Editing a nanobody against a Streptomyces YceI family protein

The target was a YceI family protein from Streptomyces, possibly a single domain of it. The modelled site lay across several of its beta strands and the adjoining loops.

Target sequence: MSGLYTIDRTRSTVGFSVHHAMASHAQGEFTEFEGLIKIGGNRSRSEAYLSVQTYSAETGSPSLNAQVSGAEFLDATTFPLMSFRSNGYLDTRAERLRLSGFFRIKDIELPVPVDLAFVEASHDKRGQERVNFEGTVDLLSSDWGLDWATSPLSYKMRLRLGISAVRLDPARAA

Starting nanobody (VHH, 114 residues): QVQLVESGGGLVQAGGSLRLSCAASGSLSSFTVMGWYRQAPGKQRELVAAINRLGNAIYADSVKGRFTLSRDNAKNTVYLQMNSLKPEDTAVYYCNVTDHDTYWGQGTQVTVSS

Structure prediction before any mutation:
């Protein structure tokens, strides 16, 4: 399982929901993203990077898509990417990959831990090793200046990560 | 279809430096990962370093701190700066591009003498 992996966008999801109290104001997925994951033999050497195109929010409603990606929230025209970069490791449990790191949304970058559960390992049709992780990340929208249409309310943004990653270390070349 | 042109290998003394380059031609997506692998005699090909389009680079533990991978997106070119070279770094170095399929360069020999 240790090795270098790239996120397979076609088999992964980066879901999101935006909530205030018990009410959901938006939920959907970002459809354009990429990432690199290094799983160390020593887990303390694990690293992860995720980059998401903010214009790619998809809620099933064009008007809601425009609100999420618009100037009132993610402002995709000005800030086309949101991203995560790890800078450390929090926990060495066998079923978990816990990373300390930074989330950048708009022009603000803040520390956020990311905790992923290992789901399974397999091989694809080409014989390349695949690993699957899942987890959630909770963000307080006001910390990144995400103001939903001038609302004075603090919203929570939850990211739901279903990550399928393919090993970049290819089979021995002839 | 992607074609790769590698350069920069050679013979160097231990403690010395080399810089490898690899230019990719053809149509590449915004999610292309480029990097370098190496294969020493009798060993499996191993990852040395990989870099995404945003410039985030990941390194094998054996080279971290000594090697630096950088990328020029305008030229679709990656550069591997190899410093403090050791005899254990002796190998054929292969450029790799992963976009939708995996593409390999022809390989360039790096030999580090003690």

Numbering is sequential along each chain and follows no antibody scheme. All structures and effects on binding here were computed, so they are plausible estimates rather than measurements.

At the start, the binder's CDR2 lay over the strands, with I58 against target L4, L36, K38 and Y49. CDR1 met target E32 to E34 and L36, and CDR3 reached target L168. The framework also took part, with D61 and K64 forming salt bridges to target K38 and E47, respectively. Each step applied one binder edit to the baseline, meaning the best design up to that point.

1. N52Y, in CDR2, ranked lower than the baseline and was dropped. The asparagine had rested against target E34 and L36, whereas the tyrosine variant could not be placed reliably on the target. The ring may have been too bulky for this spot.

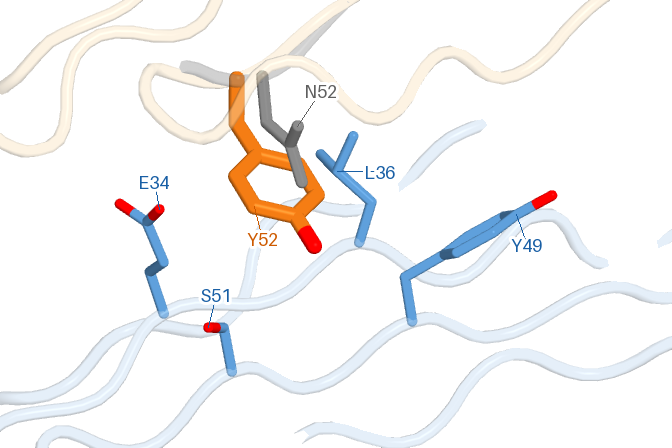
Binder edit N52Y with target E34, L36, Y49 and S51, showing the old side chain in gray, the new one in orange and target residues in blue. These views use one predicted model apiece and draw its polar contacts as dashes; the text follows the consensus of the predictions, so the two can differ.

2. V33Y, in CDR1, was a predicted loss and was not kept. Valine had made a hydrophobic contact with target L36. With tyrosine there was no dependable model of the complex, so crowding was only a possible explanation.

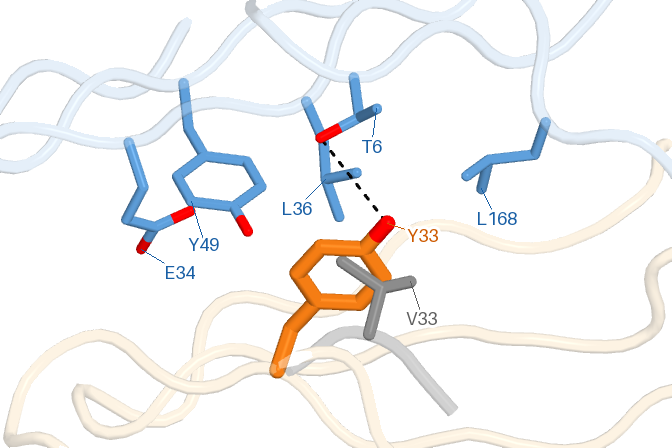
Binder edit V33Y with target T6, E34, L36, Y49 and L168.

3. F31K, in CDR1, gave a large predicted gain and became the baseline. Phenylalanine had lain on target E32, F33 and E34, while lysine only grazed target D8 and T10. The binder shifted, bringing its V33 onto target L168, its L54 onto target F33 and its R53 into a backbone hydrogen bond with target E34. The benefit probably owed more to this reseating than to the lysine's own contacts.

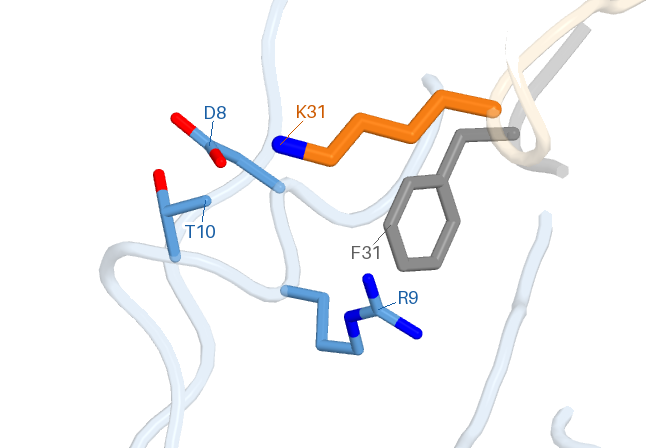
Binder edit F31K with target D8, R9 and T10, the old binder superimposed on the new pose.

4. T98Y, in CDR3, was superior by the score and was carried forward. Threonine had touched only target L168, and tyrosine kept that contact while reaching target T6. The broader ring plausibly covered more surface, outweighing the lost contact between binder L54 and target F33.

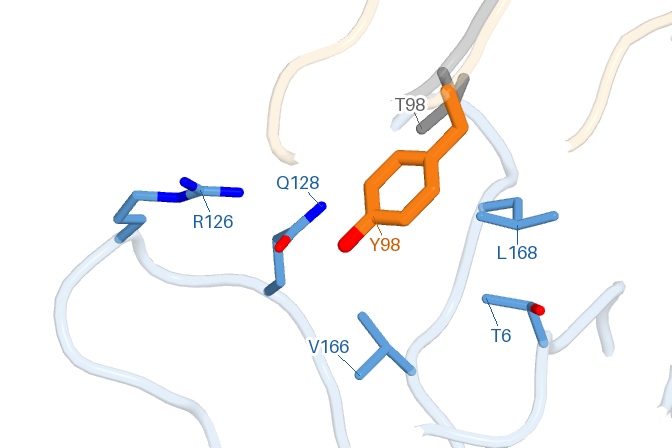
Binder edit T98Y with target T6, R126, Q128, V166 and L168.

5. N56P, in CDR2, ranked about level, so the baseline stayed. Asparagine had touched target L36 and Y49 and hydrogen-bonded to target S51. Proline sat against target Y49 and R85, with a backbone hydrogen bond to the former. Contacts elsewhere both came and went, and the exchanges apparently cancelled out.

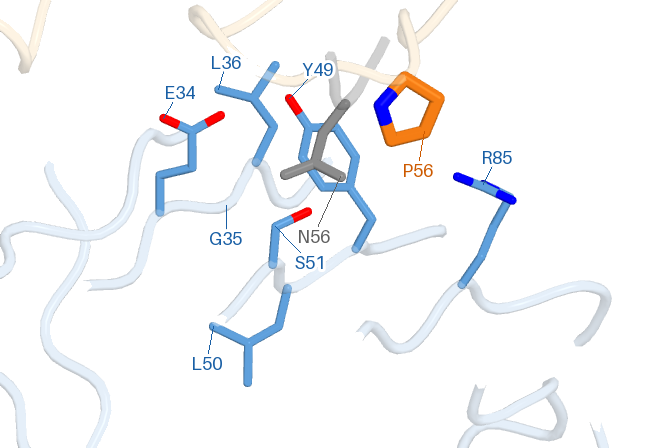
Binder edit N56P with target L36, Y49, S51 and R85.

6. I58K, in CDR2, was expected to hurt badly and was discarded. Isoleucine had nestled among target L4, L36, I37, K38 and Y49, and the lysine variant yielded no trustworthy placement. A positive charge was likely unwelcome on this largely hydrophobic patch, especially beside target K38.

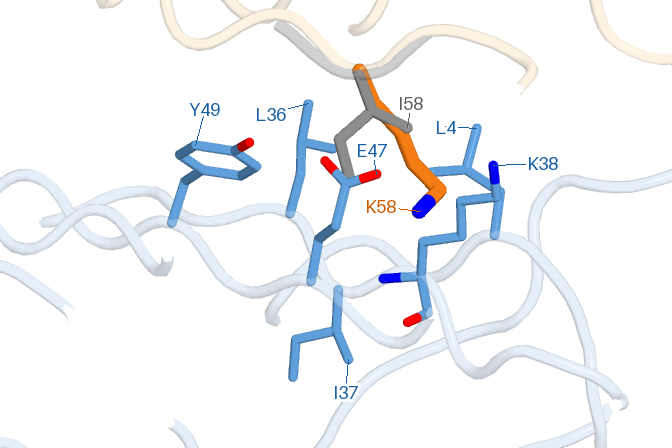
Binder edit I58K overlaid on the earlier design's pose, with target L4, L36, I37, K38 and Y49.

7. I51H, in CDR2, made little difference by the score and was not adopted. Isoleucine had only brushed target L36, and histidine held no consistent contact. Although binder N52 picked up target E34, position 51 itself seemed peripheral.

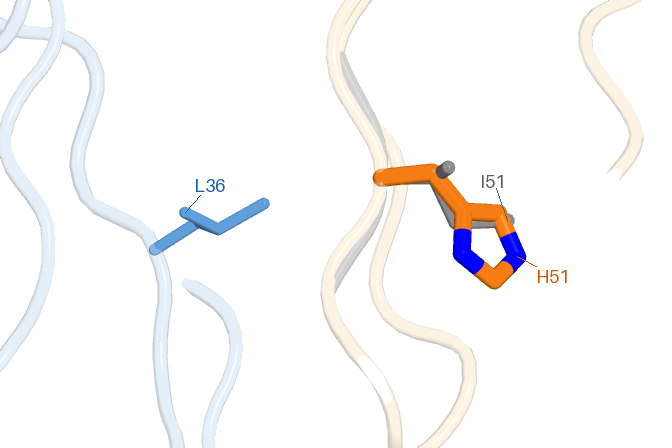
Binder edit I51H with target L36.

8. R53L, in CDR2, ranked far lower, and arginine stayed. Its backbone hydrogen bond to target E34 gave way to a glancing contact, and binder N56 lost its hydrogen bond to target S51. Leucine has the same backbone groups, so the effect may have been indirect. New hydrogen bonds also formed elsewhere, leaving the size of the drop poorly explained.

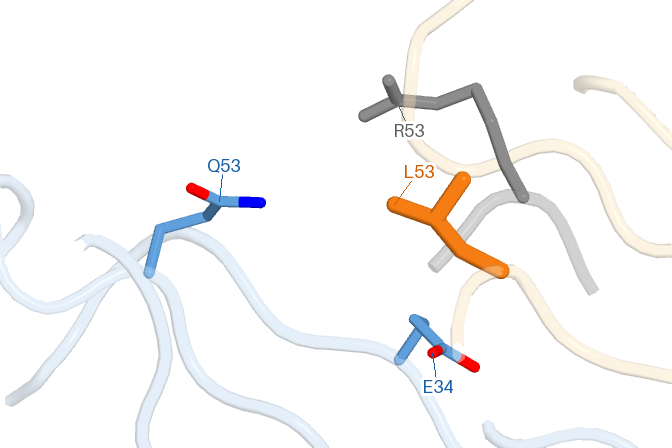
Binder edit R53L with target E34 and Q53.

9. Y98R, in CDR3, brought a large predicted loss and was rejected. Arginine retained target L168 but not T6, and binder V33 came away from target L36. A flexible, charged chain was apparently a poor substitute for the ring that spanned target T6 and L168.

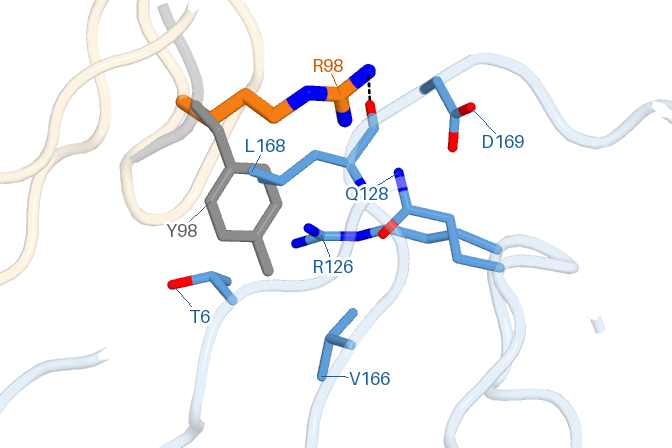
Binder edit Y98R with target T6, R126, L168 and D169.

10. V33I, in CDR1, was far inferior by the score, so valine remained. Both side chains touched target L36 and L168, but CDR2 contacts changed. Binder R53 lost its backbone hydrogen bond to target E34, and binder L54 and N56 left target S51 and L36, respectively, while binder A57 gained a backbone hydrogen bond to target Y49. Taken with V33Y, this suggested little room for anything larger than valine.

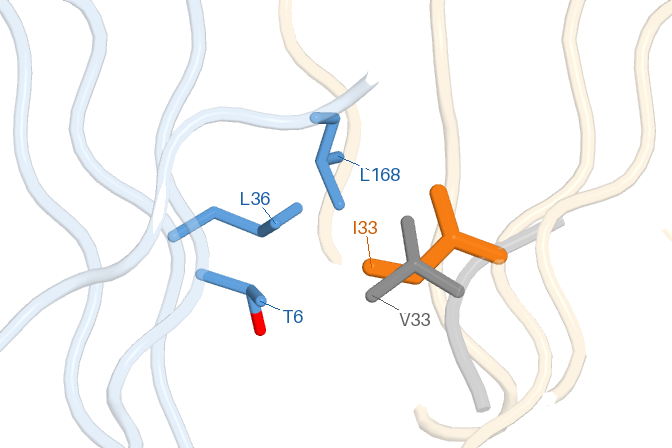
Binder edit V33I with target T6, L36 and L168.

11. N52D, in CDR2, was expected neither to help nor to hurt, and was left out. Its contact moved from target L36 to E34, putting two negative charges close together. A new hydrogen bond from binder N56 to the backbone of target E34 may have offset the repulsion. Unlike tyrosine, aspartate also preserved the original size.

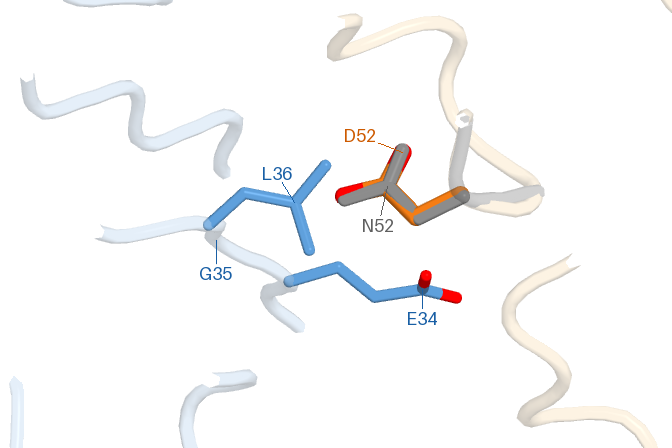
Binder edit N52D with target E34, G35 and L36.

12. I58G, in CDR2, ranked below the baseline and was set aside. Of isoleucine's broad contact, only a faint touch on target L4 and L36 remained, and binder V33 and N52 both lost target L36. Removing the side chain presumably left the hydrophobic patch poorly covered.

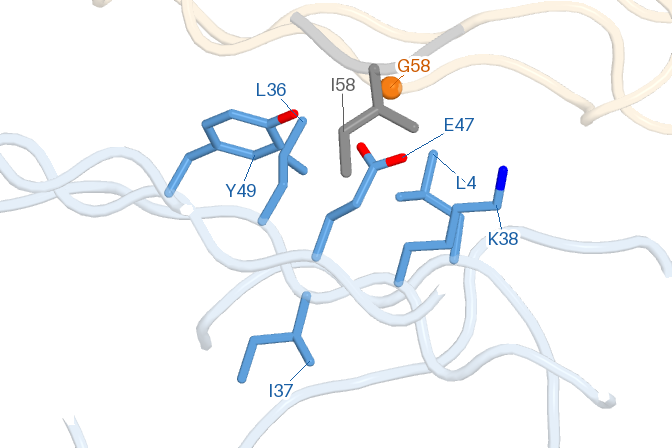
Binder edit I58G with target L4, L36, I37, K38 and Y49.

13. L54S, in CDR2, produced a predicted gain and joined the baseline. Leucine had leaned on target E34, S51 and L81, whereas serine concentrated on E34, hydrogen-bonding through both backbone and side chain. A small hydroxyl donor probably suited this acidic residue better. Elsewhere, binder Q44 reached target R172, and binder R53 gave up its backbone hydrogen bond to target E34.

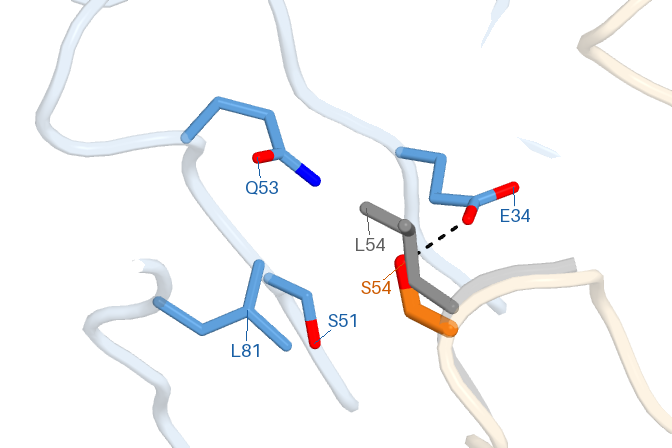
Binder edit L54S with target E34, S51, Q53 and L81.

14. R53M, in CDR2, left the ranking essentially unchanged and was not retained. By now arginine only skimmed target E34, and methionine did the same, so the charge seemed dispensable. The contrast with R53L could have reflected either leucine's branched shape or the different baseline.

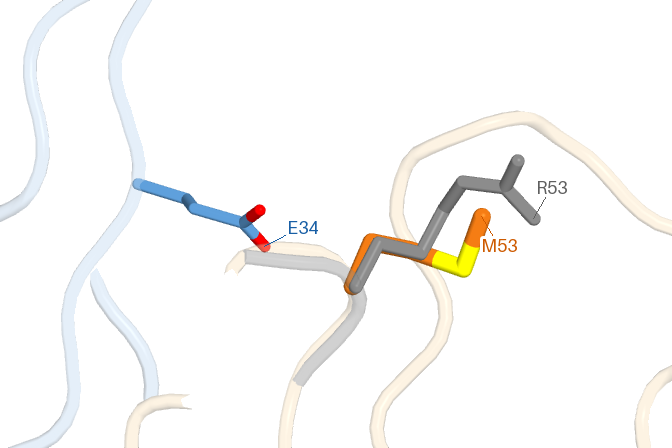
Binder edit R53M with target E34.

15. I58L, in CDR2, was inferior by the score, and the baseline held. Leucine kept target L4, L36, K38 and Y49 but traded I37 for E47. In the binder's framework, Y37 lost its hydrogen bond to target D169, and Q44 left target R172. Shape therefore appeared to matter here as well as hydrophobicity.

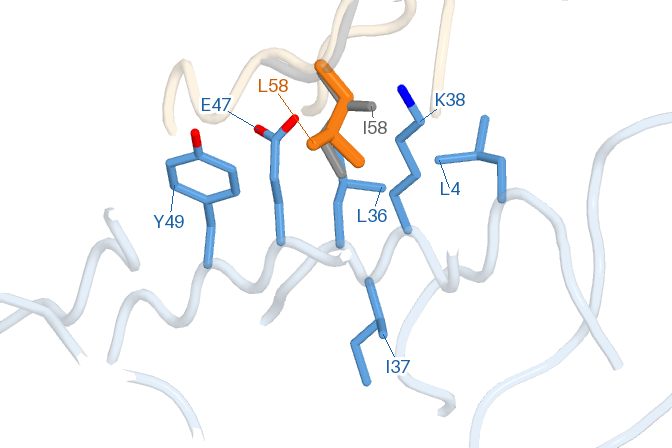
Binder edit I58L with target L4, L36, I37, K38, E47 and Y49.

The best design overall was F31K+L54S+T98Y, which ranked far higher than the start and had a confidently predicted interface. In that model, binder K31 formed a salt bridge with target E32, although it also lay near the like charge of target R9.

Final sequence: QVQLVESGGGLVQAGGSLRLSCAASGSLSSKTVMGWYRQAPGKQRELVAAINRSGNAIYADSVKGRFTLSRDNAKNTVYLQMNSLKPEDTAVYYCNVYDHDTYWGQGTQVTVSS

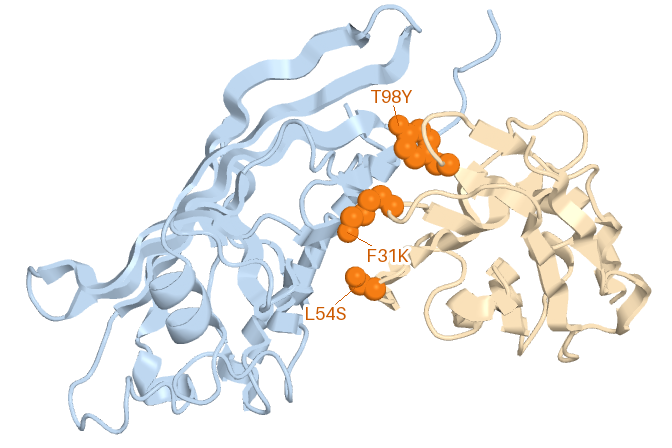
The whole final complex, with the target in pale blue, the binder in pale orange and side chains that differ from the start as orange spheres.

For this target, the predictions favored closely fitted hydrophobic side chains: isoleucine at binder position 58 on the patch around target L4, L36 and Y49, valine at 33 against target L36 and L168, and tyrosine at 98 across target T6 and L168. Near target E32 and E34 they favored polar binder residues, namely lysine at 31, serine at 54 and something asparagine-sized at 52. Binder Y37 and the salt bridges from binder D61, K64 and D101 completed the modelled interface, though no edit tested them. The changes to avoid were added bulk at binder positions 33 and 52, leucine at 53, arginine at 98, and charging, removing or reshaping the side chain at 58.